The target is a peptidoglycan hydrolase, possibly a single domain of it.

Target sequence: MNLKLQRFSDNGQATIGLIFIGNTFECFSLEDTFNEPKVYGKTRIPSGKYEILLRRGSPMSNRYDARYDFHDGMLWLQNVENFKWVYMHVGGDEDDTDGCVLVGRNCLTGNGYNINGSVLAYKKLYQKVYAKLIASEKVYIEII

Starting nanobody (VHH), numbered sequentially along the chain: EVQLVESGGGLVQAGGSLRLSCVASGITIGDYTMAWYRQPPGNERDWVATIAGDLIVYADSVKGRFTVSRDNAKNTLYLQMNSLEPEDTATYYCWDYDDEIWGQGTLVTVSS

A model of the two together, with the target as the first chain:
């Protein structure tokens, strides 16, 4: 399975993008803004191709597994330069991420960048990716 | 029950224009994330555009030529297609993100 995150706009605080599975639009994304050098808690991850694995037993995995009946481990991006625990997860704006990729049903650009419907979008994405991972199929996300 | 019905397809010469309509029932499209897709003959469905709230995003291949709009009073999503090329030949589909529902499609044929 190949995901594509196409970054669409960066307002100096947050980056919004489009997530595709193959040629099908899946959801919007929200990340922090670009910074060089990295500013902790305020920097998006580098562009590149990352494998996604499941991470079980972490504090965030345990919270999500307890909160959502569909959830069994976090979607965890591998080998992200200068970042460690990079997940795809729920949230509304850049204050909800330290480099993780937030997902949403739609986005608003009027008073800073925000995504909405994050739980619905996360569930839809998670179930598709999780089904591939438990079938031992490799999953990648290309961020451009 | 949610239903989407596309119309407005047909035969048009290259450089021409068409406006497609997607009439929705069972939902109020103004509150929904909606998309247009197209399926060229013998190929996979390709994303064309998404409308979500006030944001409209387009595939690079159609940007500047295609415009999405909606009429909430008619519960209708539109795709205005200008400067049509033979490569735009496809069956065009309306998509409802929340319910994951497709319309039946409307065929657009662009002749050279």

All structures and outcomes here come from computational prediction, and none has been tested experimentally.

## Trial 1: Y97I

The Y97I variant will presumably bind more weakly than the starting design. Y97, in the binder's CDR3, lies against target F25, R105 and K124 and hydrogen-bonds to the E26 backbone. With isoleucine there, the binder's placement becomes uncertain, so the loss can't be traced to a particular contact. The starting design remains the current lead.

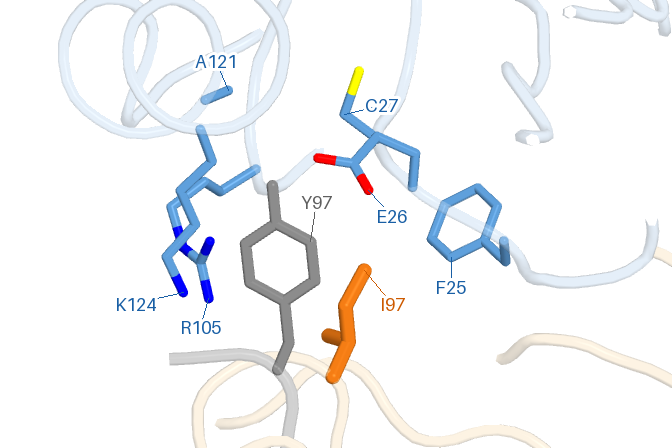
Y97I beside target F25, E26, R105 and K124, with the old side chain in gray, the new one in orange and target residues in blue. Each close-up shows one of several predicted models, with close polar atoms joined by dashes; the text goes by what most predictions agree on, which may be fewer bonds.

## Trial 2: D31N

D31N gives a weaker predicted hit than the current lead. D31, in CDR1, hydrogen-bonds to target R105 through its backbone, which asparagine could do equally well. Yet the variant has no reliable modelled binding mode, and the contacts don't explain why. The substitution is dropped.

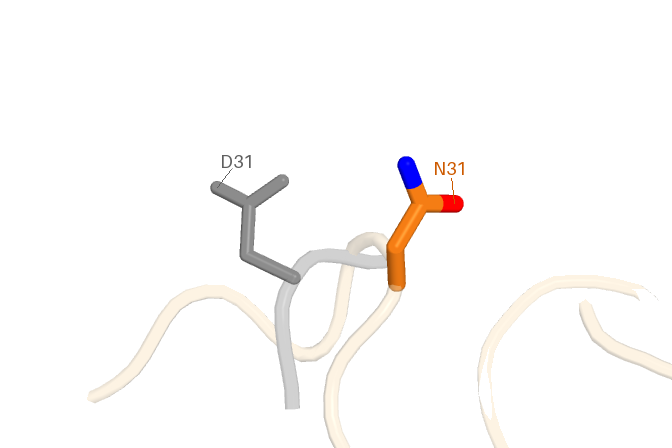
D31N, with no target residue near enough to be drawn.

## Trial 3: Y32N

With Y32N in place, the binder is predicted to outbind the current lead. The CDR1 tyrosine only grazes target R105, whereas asparagine hydrogen-bonds to it, so a compact polar group seems to make better use of this spot.

Binder W95 also picks up target F25, and the D98 backbone bonds to target K124. The bonds from binder D31 to R105 and from Y97 to the target's E26 backbone are lost. Y32N is carried forward.

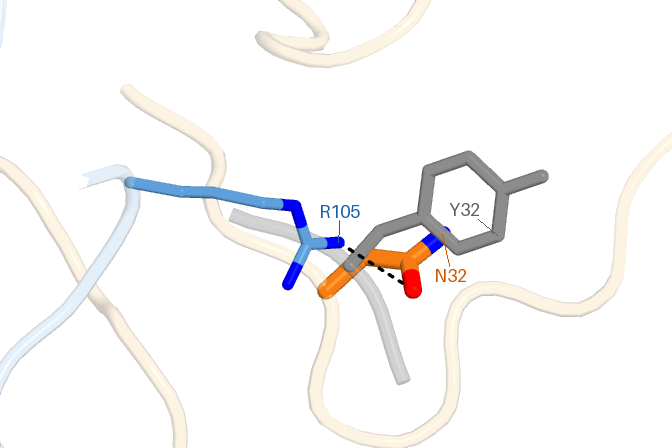
Y32N next to target R105.

## Trial 4: A52S

The A52S variant is expected to bind more strongly than the current lead. This CDR2 alanine rests against target F28 and N106. Serine keeps the F28 contact and adds hydrogen bonds to N106 and the C107 backbone, while binder T33 gains contact with target F25 and a bond to N106.

The likely benefit is that a hydroxyl satisfies nearby polar groups while adding very little bulk. A52S joins the lead.

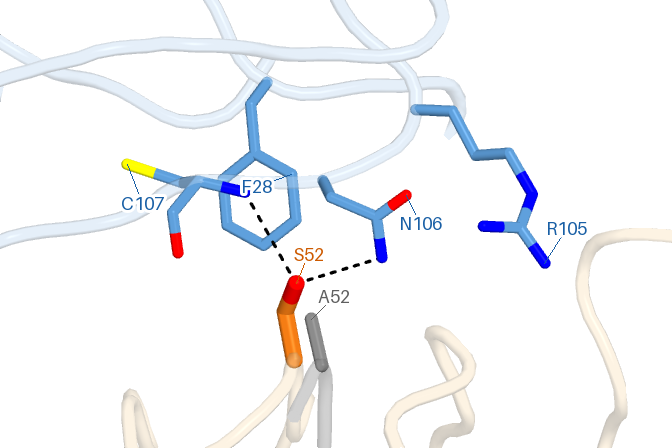
A52S among target F28, N106 and C107.

## Trial 5: T33S/Y97L/D98S

T33S/Y97L/D98S is a much weaker predicted hit than the current lead. In CDR1, serine 33 still bonds to target R105 and N106 but lacks threonine's contact with F25. In CDR3, L97 touches target F25, E26 and R105, giving up the tyrosine's reach to L120 and K124, and S98 can't keep the salt bridge to R105.

Binder N32 and S52 also lose their bonds to target R105 and N106, respectively. The blame can't be assigned to one substitution, and none is kept.

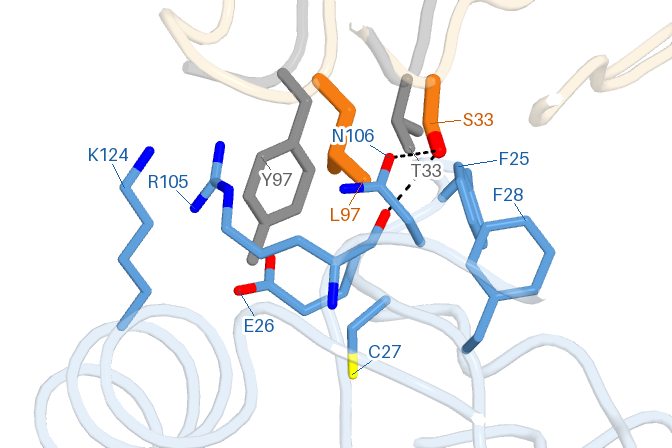
Y97L and T33S near target F25, E26, F28, R105, N106 and K124.

## Trial 6: T50S

With T50S in place, the binder is predicted to fall far short of the current lead. T50, in CDR2, sits against the rings of target F25 and F28, while serine merely brushes F25. The two side chains differ by just a methyl group, which suggests that nonpolar bulk matters a good deal on this aromatic patch. T50 stays.

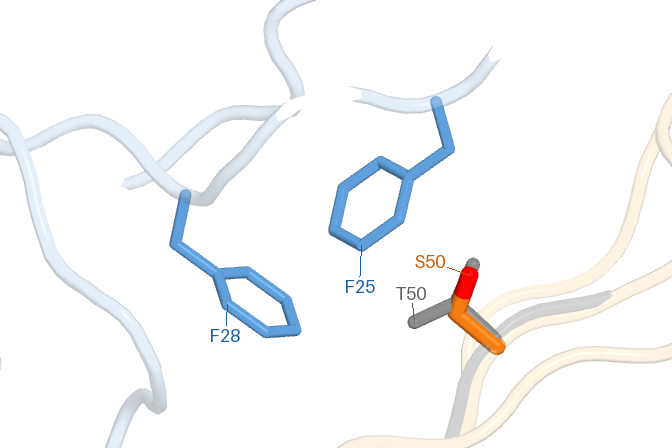
T50S facing target F25 and F28.

## Trial 7: D31S/T50I

The D31S/T50I variant should bind more strongly than the current lead, going by the prediction. Binder D31 has little contact with target N106, and S31 has no consistent partner at all. Isoleucine 50 swaps threonine's hydroxyl for hydrocarbon and meets target L18, F20 and F25.

Framework residues E44 and R45 gain bonds to target N23, although binder N32 and T33 lose theirs to R105. Better coverage of the hydrophobic patch is a plausible explanation, but neither substitution is tested alone. Both are carried forward.

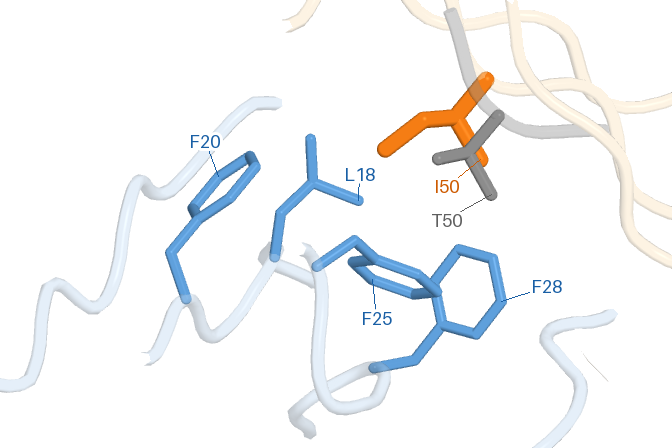
T50I against target L18, F20, F25 and F28.

## Trial 8: T33V

T33V comes out as a predicted hit comparable to the current lead. In this lead, binder T33 only skims target F25, F28, R105 and N106. Valine, which has nearly the same shape, settles against R105.

Binder S52 regains its bond to target N106, while I50 loses target F20 and Y97 loses a bond to R105. These shifts may simply cancel out, and T33 is retained.

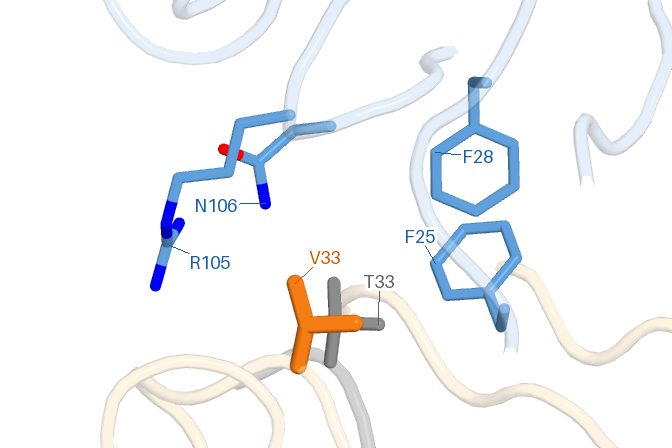
T33V near target F25, F28, R105 and N106.

## Trial 9: L55Y

With L55Y in place, the modelled binder badly underperforms the current lead. L55, in CDR2, contacts target F8 and C107. Tyrosine keeps both and reaches T109 too, while binder Y97 loses its hydrogen bond to target R105.

Those changes hardly account for so large a drop. A longer, rigid ring with a polar tip may fit this site less comfortably than leucine. L55 stays.

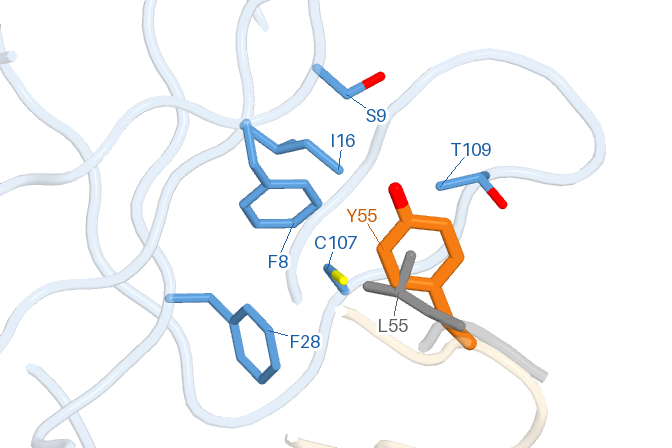
L55Y beside target F8, C107 and T109.

## Trial 10: T33Y

The T33Y variant will presumably bind far more weakly than the current lead. Tyrosine replaces threonine's light contacts with firmer ones to target R105 and N106, including a hydrogen bond to N106. Binder E100 also gains a salt bridge to target K128.

However, binder I50 loses target F20 and Y97 loses its bond to R105. Valine causes those same losses without a penalty, so the ring's bulk is the likelier problem. The lead is unchanged.

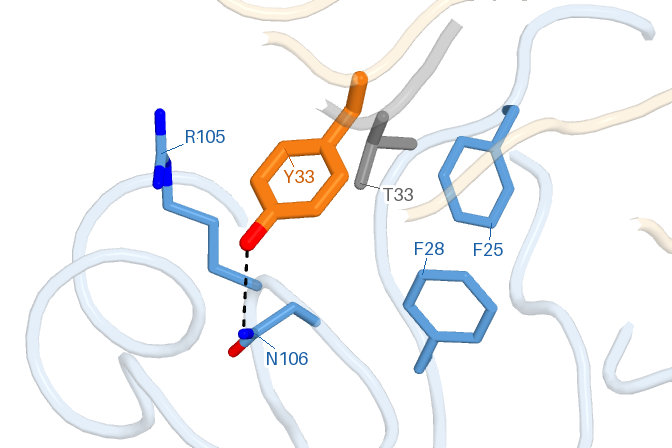
T33Y among target F25, F28, R105 and N106.

## Trial 11: W95Q/Y97A/D98G

W95Q/Y97A/D98G makes a stronger predicted hit than the current lead. All three substitutions shrink CDR3 side chains. W95 leans on target F25, whereas Q95 only grazes T24. A97 keeps F25 but gives up the tyrosine's contacts with target E26 and R105. G98 trades the R105 salt bridge for a backbone hydrogen bond to the same arginine.

Meanwhile, binder T33 engages target F25 and bonds to R105 and N106. A slimmer CDR3 may let CDR1 seat more closely, which would make the lost contacts affordable. The three can only be credited as a set, and all enter the lead.

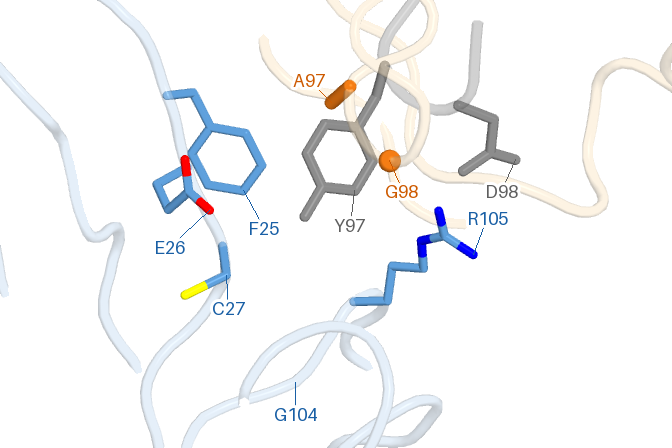
Y97A and D98G near target F25, E26 and R105.

## Trial 12: T33D

With T33D in place, the binder is predicted to do far worse than the current lead. Binder T33 now touches target F25 and F28 and hydrogen-bonds to N106 and the R105 backbone. Aspartate keeps only F25 and forms no salt bridge with the nearby arginine.

CDR2 loosens too, with I50 losing target F28, and S52 and L55 losing C107. A charge is probably costly to bury beside these aromatic rings. T33 stays.

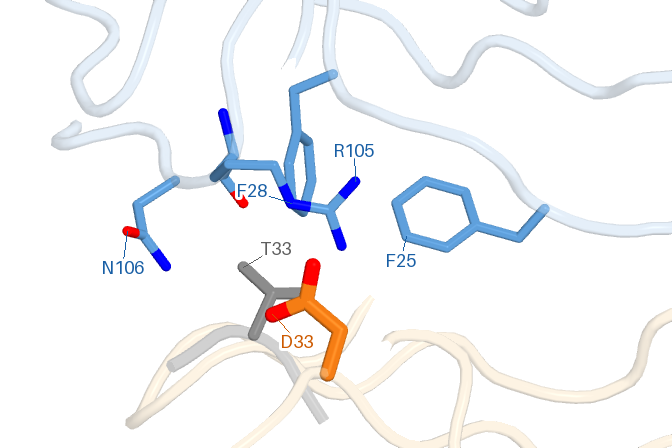
T33D beside target F25, F28, R105 and N106.

## Trial 13: I50F

The I50F variant is expected to bind much more weakly than the current lead. Binder I50 now spans target L18, F20, F25 and F28, and phenylalanine keeps all but F28. Elsewhere, binder T33 loses target F25, framework Y37 loses T24, and L55 loses F28.

That spread of losses suggests the ring props the two surfaces apart. Given the T50S result, this position seems sensitive to both too little and too much bulk. I50 is kept.

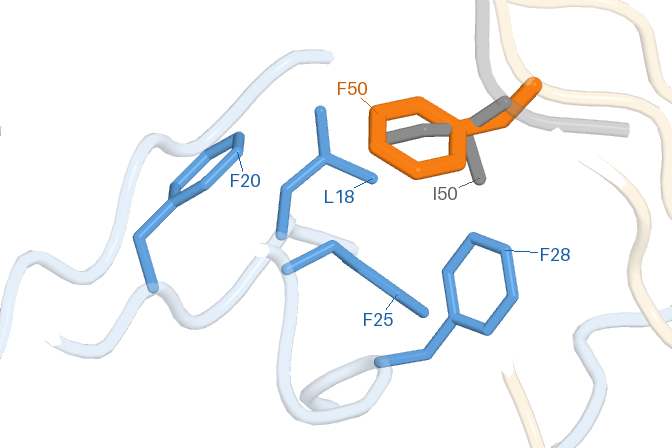
I50F facing target L18, F20, F25 and F28.

## Trial 14: S52G

S52G yields a weaker predicted hit than the current lead. Glycine gives up serine's contact with target F28 and its bond to the C107 backbone. Binder D54 picks up target C107, L108 and T109, but I50 loses L18, L55 loses T109 and G98 loses its bond to R105.

Serine probably helps hold CDR2 in position, and the new D54 contacts don't appear to compensate. S52 stays.

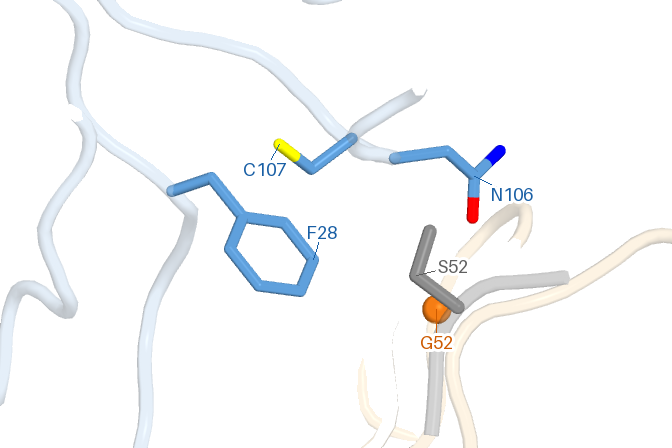
S52G near target F28, N106 and C107.

## Trial 15: T33V/I50T/S52D

With T33V/I50T/S52D in place, the binder is predicted to underperform the current lead. V33 still touches target F25 and F28 but has none of threonine's hydrogen bonds. T50 holds only F25 of the patch that isoleucine covers. D52 keeps serine's contacts and adds a bond to target N106.

Binder G98 and D99 both lose target R105. The thinner hydrophobic contact and missing bonds could each contribute, so this doesn't settle whether D52 is harmful. The set is dropped.

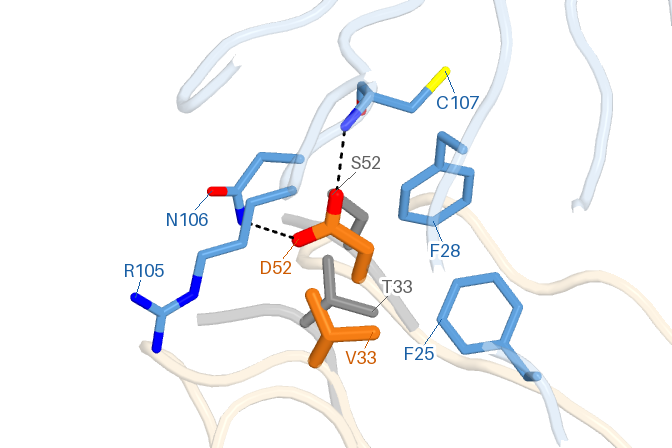
T33V and S52D among target F25, F28, R105, N106 and C107.

## Trial 16: D99N

The D99N variant will presumably bind on par with the current lead. This CDR3 aspartate forms a salt bridge with target R105. Asparagine hydrogen-bonds to it instead, and binder E100 gains contact with target K124. A neutral polar partner seems sufficient here, but it offers no gain, so D99 remains.

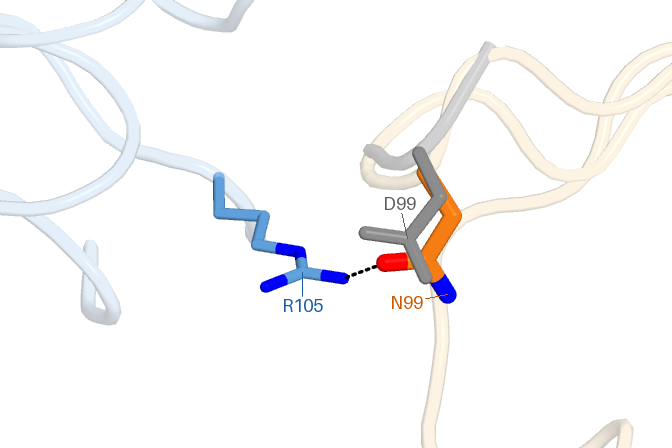
D99N next to target R105.

## Trial 17: I50L/L55F/G98D

I50L/L55F/G98D is a weaker predicted hit than the current lead. L50 loses target F20, and F55 gives up F28 while reaching I16 and L108. D98 restores a salt bridge to target R105 in place of glycine's backbone bond.

Binder T33 loses all its hydrogen bonds to target R105 and N106, which may outweigh the additions. No single substitution can be blamed, and none is kept.

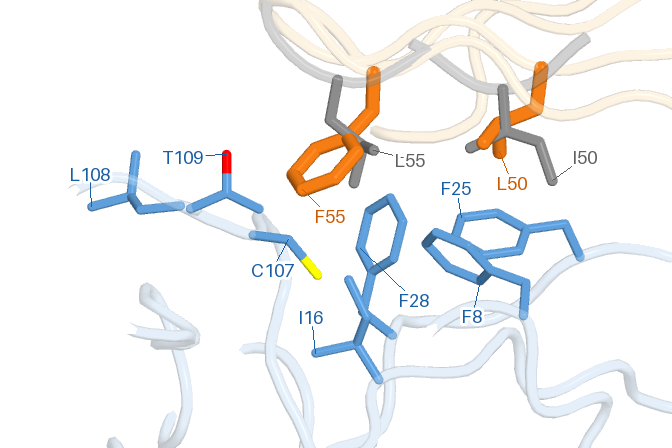
L55F and I50L near target F8, I16, F25, F28, L108 and T109.

## What the target wants from a binder

The best design overall comes from trial 11 and carries D31S/Y32N/T50I/A52S/W95Q/Y97A/D98G. It is predicted to bind far better than the start, with a confidently modelled interface.

Final sequence: EVQLVESGGGLVQAGGSLRLSCVASGITIGSNTMAWYRQPPGNERDWVAIISGDLIVYADSVKGRFTVSRDNAKNTLYLQMNSLEPEDTATYYCQDAGDEIWGQGTLVTVSS

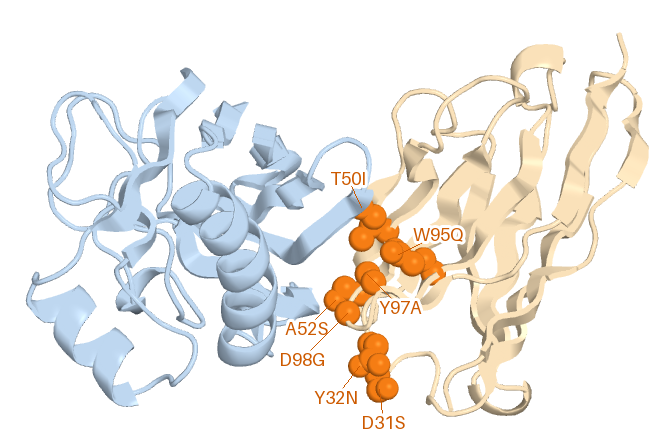
The final complex, with the target in pale blue, the binder in pale orange and side chains that differ from the start as orange spheres.

The predictions favor close-fitting nonpolar side chains over the target's F8, L18, F20, F25 and F28. Binder I50 is central, and medium-sized, branched hydrocarbon appears to suit that position best. L55 covers target F8 and F28, with support from W47 and V57. Framework Y37 and E44, never varied here, bond to the target's F25 backbone and N23, respectively.

Along target R105, N106 and C107, the predictions favor small, neutral hydrogen-bonding residues, namely threonine at binder position 33 and serine at 52. Asparagine at 32 helps when introduced, although its bond to R105 doesn't persist.

In CDR3, the smaller Q95/A97/G98 combination is favored as a group. Position 99 can offer target R105 either an acid or an amide, and binder E100 pairs with target K124 and K128 despite sitting near the like-charged E26.

The substitutions to avoid, on these predictions, are aromatic rings at binder positions 33, 50 and 55, aspartate at 33, and trimming 50 to serine or 52 to glycine. An extra contact seems worth having only when the neighboring residues can keep their fit.